A nanobody against an LprI family lysozyme inhibitor

The target was an LprI family protein from Novosphingobium, or possibly one domain of it: MGPQTGNVHWGLERSECRRLSELDALLNRTYQSKMRSLSPKDRLSLRDSQRAWLAGLNESCGLGNDAKILDEATSDCFADEVRKRIAQLQQY

The starting binder was a nanobody of 119 residues: QVKLQESGGGLVQPGGSLRLSCASSVPLSSFQVMGWYRQAPGKQRELVAGILLSGITLYADSVKGRFTISRDDAKNTVFLQMNSLTTEDTAVYYCNARTGDGPDSVDYWGQGTQVTVSS

Predicted starting complex, target first:
């Protein structure tokens, strides 16, 4: 019985895992691209902004400070927050 | 060939701490998700913690607040900091990395590192 049994990853169906994985990859690509375009000083500012955003993500989705296995409602919230962050990074 | 190597396991008293490391033979950016699973004797392997390419982290309820997953892309290494350990945390801990989320995704596994919490 390997970890792939049941086709559920972190409490989500495979299609939801794919959606979140694709958005996460886009977030990471957007962040890295912006980092490469910035001065060393501005890179530090963006890095700190990203760390703060990551730290607050669970609270933004109503989870408080608890880390949890994602469910469908949390998955929708994370997807929306990730999309918003991508747009913010593109303007940075 | 992708290779994951765990280290940092051992014997620790209840209430103690351990830090597990998982070194990857390829850049961590090769994976969409990495994580830690554990398997206690007679039980199925269960998710402990995961970290996504962007740095988003997820935890099983049983370890929240006690364990912290992190990644260091420069060292090609993922870490699991385990605090406030109890005997229920005794297990072999496995590092996992997955390249995708479709039917052709590939999971890679380390060989595991034993964590024993005992008086």
């Amino acid at each position: 019985m390997g970890p792939q049994t049941g086709n559920v990853h972190w409490g989500l169906e495979r299609s939801e895992c794919r959606r979140l994985s694709e958005l996460d990859a886009l977030l990471n690509r957007t962040y890295q691209s912006k980092m490469r375009s910035l001065s060393p000083k501005d890179r530090l500012s963006l890095r700190d902004s990203q760390r703060a955003w990551l730290a607050g993500l669970n609270e933004s989705c109503g989870l408080g400070n608890d880390a949890k296995i994602l469910d469908e409602a949390t998955s929708d919230c994370f997807a929306d927050e990730v999309r918003k962050r991508i747009a913010q990074l593109q303007q940075y | 060939q992708v290779k994951l190597q765990e280290s940092g396991g051992g014997l620790v008293q209840p209430g103690g701490s351990l830090r597990l490391s998982c070194a990857s033979s390829v850049p961590l950016s090769s994976f969409q998700v990495m994580g830690w699973y554990r398997q206690a004797p007679g039980k199925q392997r269960e998710l402990v913690a995961g970290i996504l390419l962007s740095g988003i982290t997820l935890y099983a309820d049983s370890v929240k607040g006690r364990f912290t997953i992190s990644r260091d892309d420069a060292k090609n290494t993922v870490f699991l900091q385990m605090n406030s350990l109890t005997t229920e945390d005794t297990a072999v801990y496995y590092c996992n990395a997955r390249t995708g989320d479709g039917p052709d995704s590939v999971d890679y596994w380390g060989q595991g590192t034993q964590v024993t919490v005992s008086s």

The site was built from helices and neighbouring loops. The binder's CDR2 hydrogen-bonded to target Asp24 and met the hydrophobic Trp10, Leu57 and Leu70. CDR3 faced target Arg14 and Arg18, while the framework reached target Pro3 and Trp10. Residues are numbered sequentially along each chain, not by an antibody scheme. All structures and binding effects described here were computed, not observed.

The first trial installed L52W in CDR2 and gave a binder predicted to be about equivalent to the starting design, which remained the parent. Leu52 had rested against target Trp10 and Asp24. The indole kept both and also reached Leu20 and Ser21, but the wider contact brought no evident benefit.

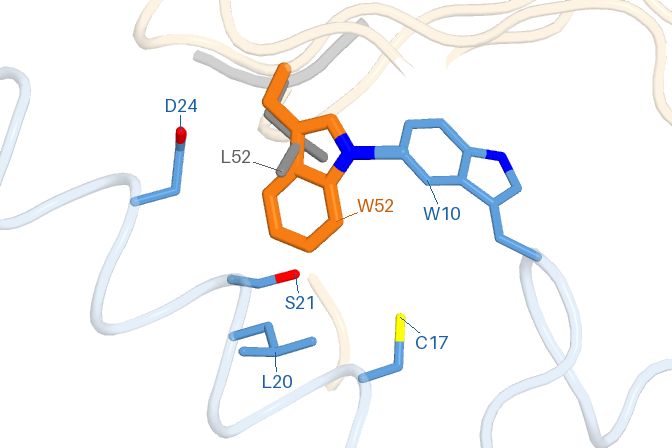
L52W, with the old side chain in gray, the new one in orange and target residues, including Trp10, Leu20, Ser21 and Asp24, in blue. Throughout, dashed lines are the polar contacts of just the one model drawn; the discussion ignores those that don't recur across predictions.

In predicted binding, the L58S variant was severely impaired. Leu58 in CDR2 had lain against target Trp10 and Leu70, and with serine no reliable complex emerged. A small polar side chain probably covered too little of this hydrophobic surface.

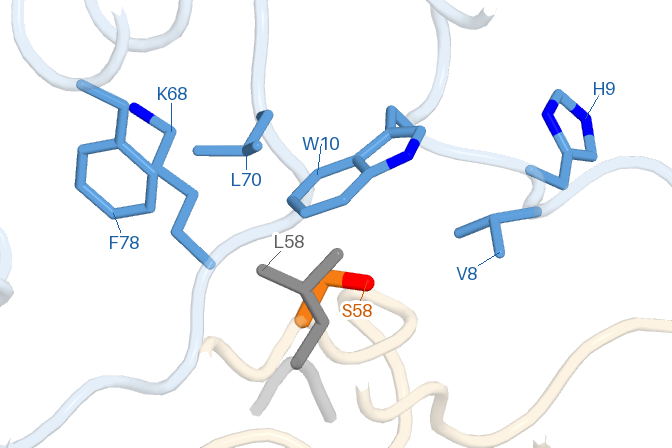
L58S beside target Trp10, Leu70 and Phe78.

Q32L, L53N and Y59D were examined together, and the computed result was a large loss relative to the parent. Binder Gln32 had only grazed target Ser21, whereas Leu53 and Tyr59 had made backbone hydrogen bonds to target Asp24 and Ile69, respectively. The variant could not be placed with confidence, and no single mutation could be blamed.

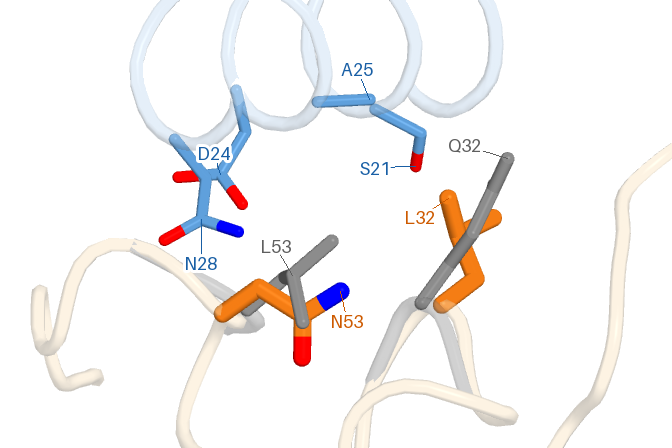
L53N and Q32L, laid onto the parent's pose, near target Ser21, Asp24, Ala25 and Asn28.

In the I56W variant, modelled recognition of the target was far poorer. Ile56 in CDR2 had sat against target Leu57, and tryptophan left the binding mode unresolved. The position may have required the particular shape of isoleucine.

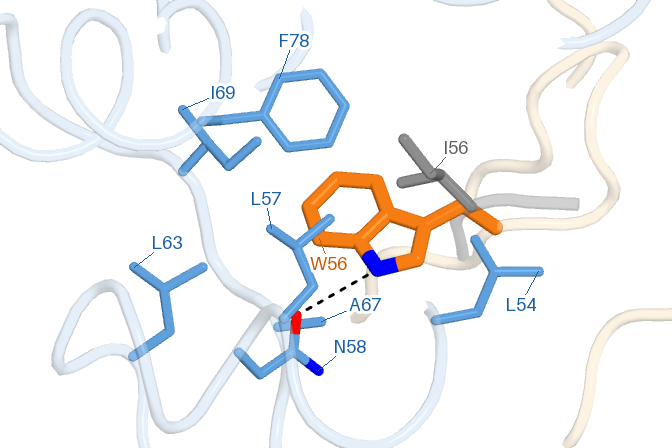
I56W among target Leu54, Leu57, Ile69 and Phe78.

With Q32K, L52F and D101E installed, the binder was predicted to be superior, and it became the parent. Lys32, like glutamine, only brushed target Ser21. Phe52 kept target Asp24 and exchanged Trp10 for Leu20 and Ser21. Glu101 lay against target Cys17 and Arg18, without the hydrogen bonds that Asp101 had made to Arg14 and Arg18. Target Trp10 also lost binder Leu58 as a partner and gained framework Tyr37. The improvement could be credited only to the mutations as a group.

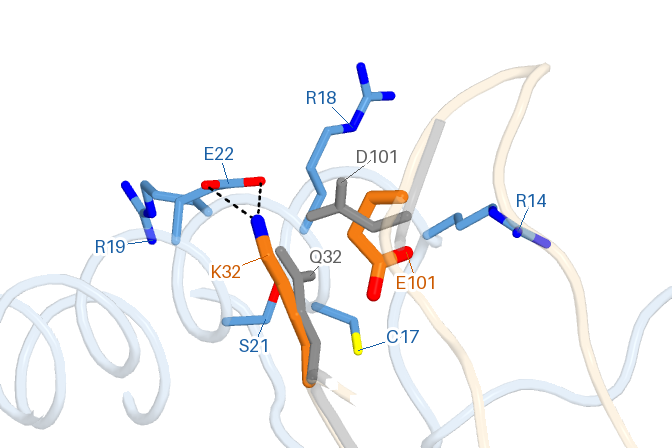
D101E and Q32K near target Arg14, Cys17, Arg18 and Ser21.

Computed binding of the L53H variant was greatly impaired. Leu53 had leaned on target Ala25 and Asn28 while its backbone bonded to Asp24, and histidine yielded no dependable arrangement. A flat, polar ring may have fitted this helix surface less well than an aliphatic chain.

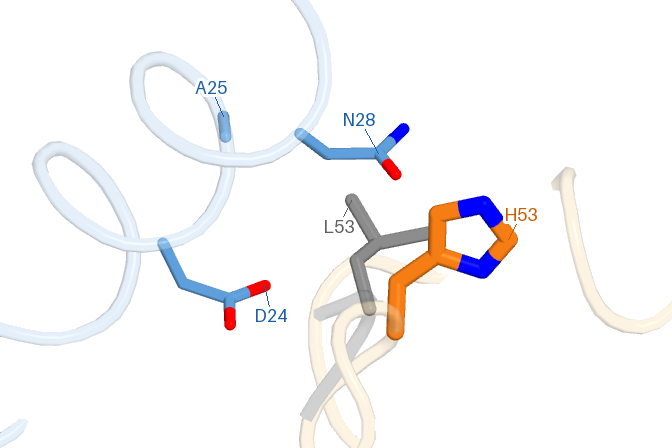
L53H beside target Asp24, Ala25 and Asn28.

The trial of G50R returned a predicted loss relative to the parent. Gly50 in CDR2 had made marginal contact with target Trp10. Arginine added only a glancing approach to Cys17, and the binder shifted, perhaps to make room for the long, charged side chain.

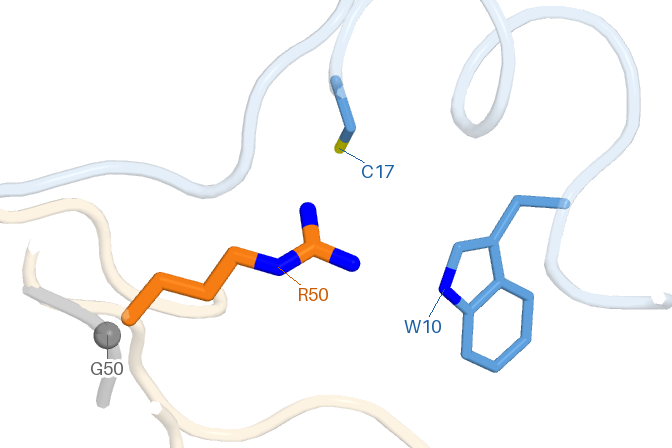
G50R beside target Trp10 and Cys17.

In the variant carrying K32L, L58A and E101G, recognition was expected to be much poorer. Binder Lys32 had been peripheral, but Leu58 had engaged target Leu70 and Phe78, and Glu101 target Cys17 and Arg18. No credible complex was obtained. Truncating these two interface side chains was a plausible cause, although the mutations were not separated.

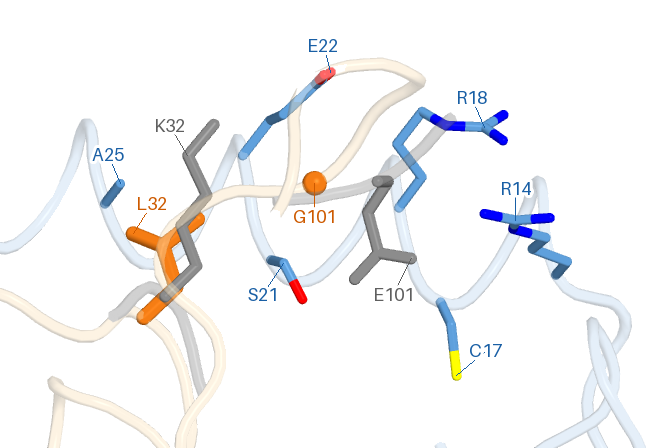
E101G and K32L near target Arg14, Cys17, Arg18 and Ser21.

Installing L58Y gave a superior binder in the prediction, and this became the parent. Leucine had touched target Leu70 and Phe78. Tyrosine retained Leu70, settled against Glu13 and Cys17, and hydrogen-bonded to Glu13. In the binder's framework, Tyr37 also gained a hydrogen bond to target Glu13, while Arg45 formed a backbone hydrogen bond with target Asn7 and met Val8. Tyrosine probably suited this mixed surface by offering a ring to its hydrophobic part and a hydroxyl to the carboxylate.

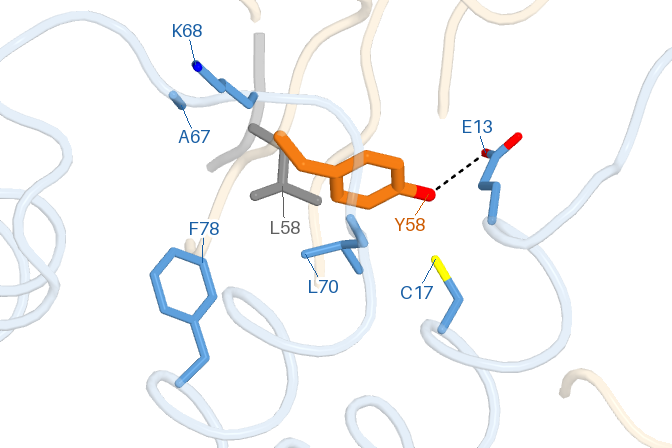
L58Y among target Glu13, Cys17, Leu70 and Phe78.

As to binding, the combination of L53I, Y59E and G102Q was modelled as heavily impaired. Ile53 kept target Asp24 and Asn28 but lost Ala25. Glu59 moved its backbone bond from target Ile69 to Lys68 and met Ala67, and Gln102 made firmer contact with target Arg18 than glycine had. Framework hydrogen bonds to target Asn7, His9 and Glu13 disappeared, which may have outweighed the local gains.

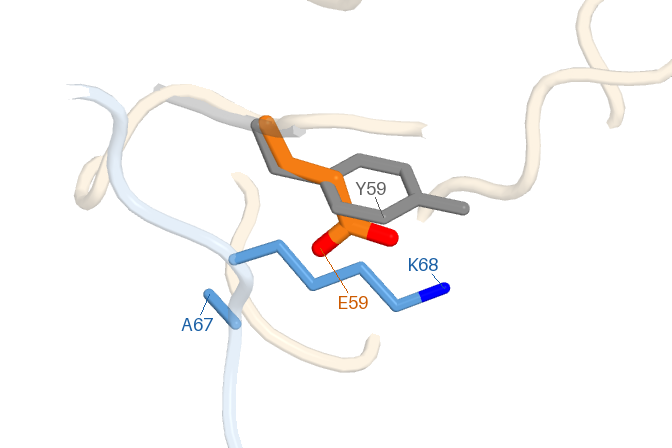
Y59E beside target Ala67 and Lys68.

When R98H was examined, the computed result was a loss against the parent. Arg98 in CDR3 had rested on target Trp10, close to the like charge of target Arg14. Histidine held no consistent contact, the binder moved, and framework bonds to target Asn7 and Glu13 were lost. The contact with Trp10 seemed to be worth more than any relief from repulsion.

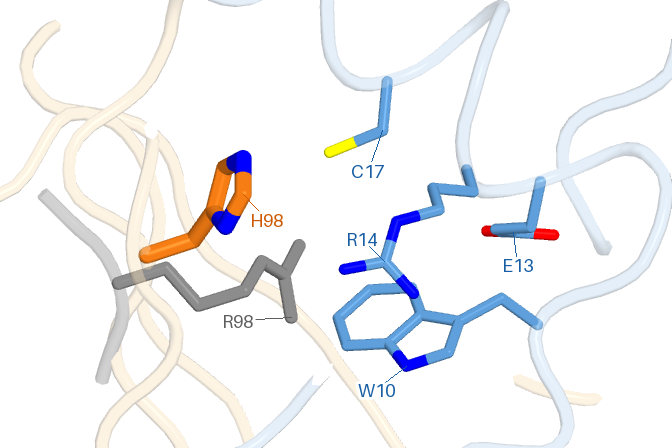
R98H near target Trp10, Glu13 and Arg14.

In the I56L variant, predicted recognition was far poorer. The parent's Ile56 fitted against target Leu57 and Phe78, yet its isomer gave no well-defined complex. Taken with I56W, this suggested that hydrophobicity was insufficient here and that the beta-branched shape mattered.

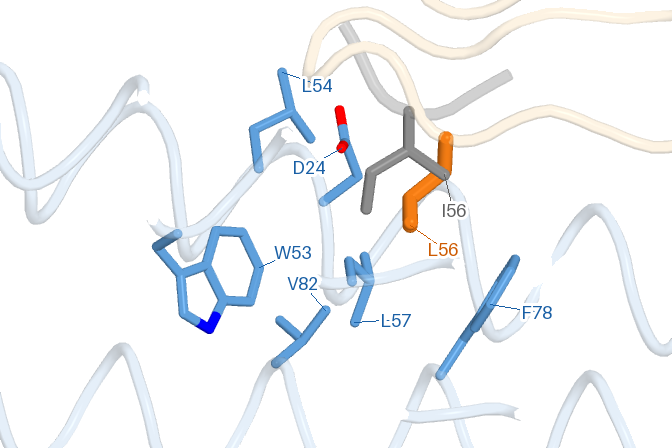
I56L among target Trp53, Leu54, Leu57 and Phe78.

With K32S, Y59S and D107V in place, the binder was expected to be markedly inferior. Ser32 lost the faint contacts of lysine, Ser59 lacked the backbone bond to target Ile69, and Val107 removed a salt bridge to target Arg14. The binder repositioned, bringing its Leu47 and Tyr58 onto target Trp10 but breaking framework bonds to target Asn7 and Glu13. Any of the mutations could have contributed.

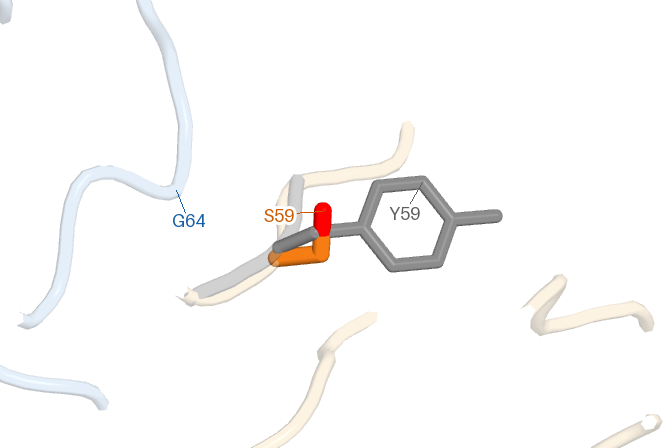
Y59S near target Gly64, with the parent laid onto the new pose.

Modelled binding of the P103N variant was strongly impaired. Pro103 in CDR3 had scarcely reached target Arg18 and asparagine found no lasting partner, so local contacts did not explain the size of the effect. Further away, binder Arg45 lost its backbone bonds to target Asn7 and His9, and binder Leu47 left target Glu13. Proline may have served to hold the loop in shape.

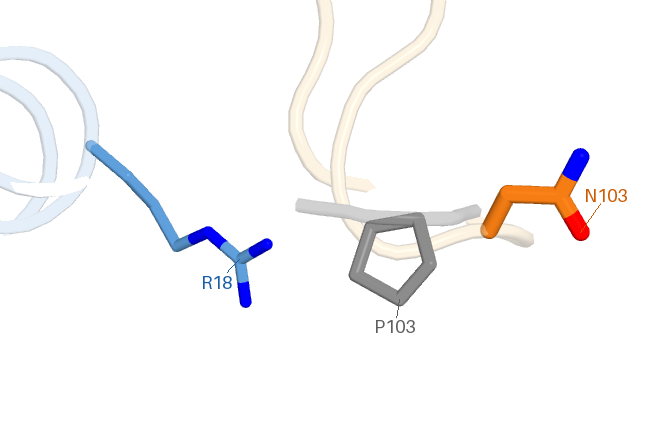
P103N beside target Arg18.

For L53F, the prediction was a large loss relative to the parent. Leucine's fit against target Ala25 and Asn28 gave way to an uncertain binding mode. Since histidine had fared similarly, ring bulk or shape seemed a likelier obstacle than polarity alone.

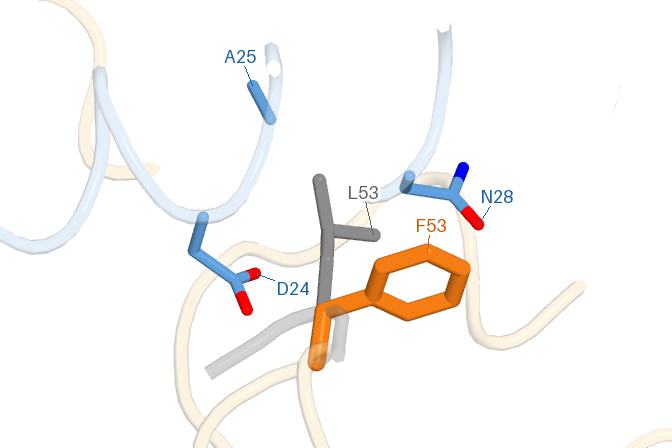
L53F beside target Asp24, Ala25 and Asn28.

In the E101R variant, computed recognition was much poorer. In this parent, Glu101 formed a salt bridge with target Arg14 and lay along Cys17 and Arg18. Arginine produced no trustworthy complex, probably because it replaced that attraction with repulsion.

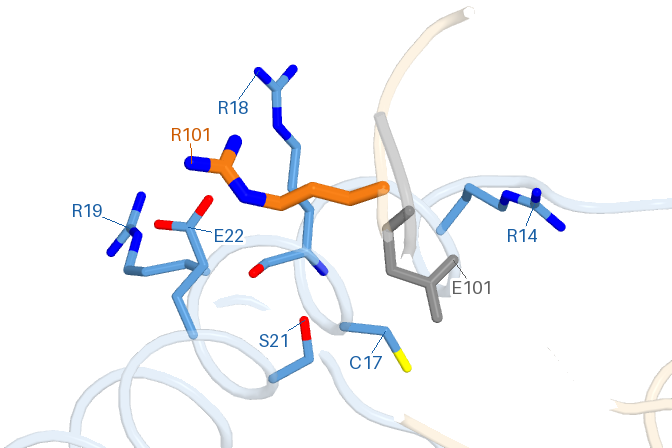
E101R, laid onto the parent's pose, near target Arg14, Cys17 and Arg18.

With Y58L, R98H and E101S installed, the binder was predicted to be far inferior. Leu58 touched target Ile69 and Leu70 but could not bond to Glu13, His98 left target Trp10, and Ser101 gave up the salt bridge to target Arg14. The binder shifted and lost framework bonds to target Asn7, His9 and Glu13. The outcome agreed with the single mutations at positions 58 and 98, while the share of E101S remained unknown.

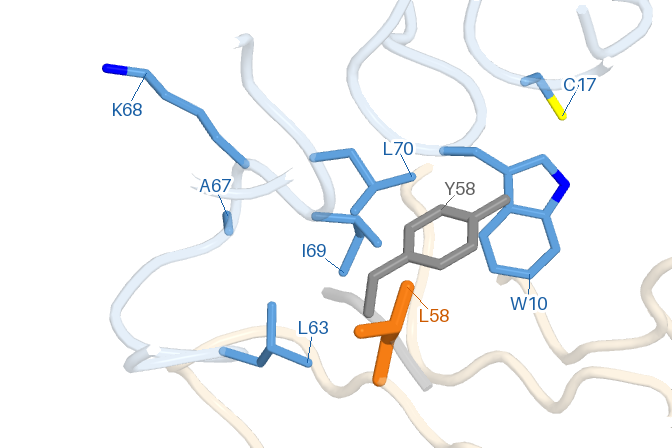
Y58L near target Trp10, Cys17, Ile69 and Leu70.

The best design carried Q32K, L52F, L58Y and D101E. It was predicted to bind far better than the starting nanobody, with moderate confidence in the modelled interface. Its sequence was: QVKLQESGGGLVQPGGSLRLSCASSVPLSSFKVMGWYRQAPGKQRELVAGIFLSGITYYADSVKGRFTISRDDAKNTVFLQMNSLTTEDTAVYYCNARTGEGPDSVDYWGQGTQVTVSS

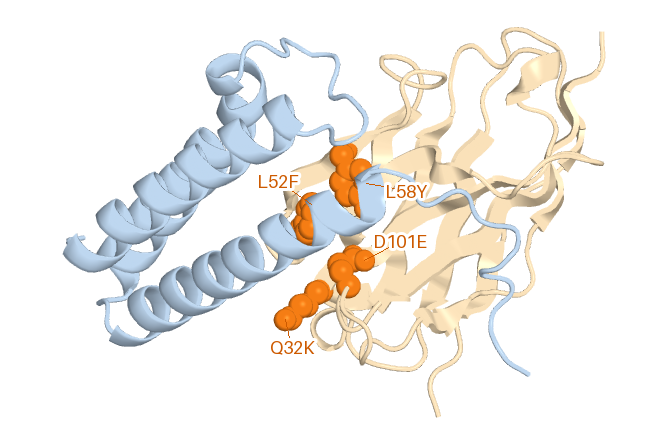
The whole final complex, with the target in pale blue, the binder in pale orange and the Q32K, L52F, L58Y and D101E side chains as orange spheres.

Against this target, the predictions favored a closely fitted CDR2: leucine at 53 against target Ala25 and Asn28, hydrogen bonds from Leu53 and Ser54 to target Asp24, isoleucine at 56 against target Leu57 and Phe78, and tyrosine at 58 spanning target Leu70 and Glu13. Binder position 52 accepted an aromatic ring. In CDR3 they favored acidic residues at 101 and 107 facing target Arg14, arginine at 98 on target Trp10, and proline at 103. The favored arrangement also preserved hydrogen bonds from binder Tyr37 to target Glu13, from the Arg45 backbone to target Asn7 and His9, and from the Tyr59 backbone to target Ile69. The predictions disfavored rings at binder position 53, leucine or tryptophan at 56, a small side chain at 58, and arginine at 50 or 101.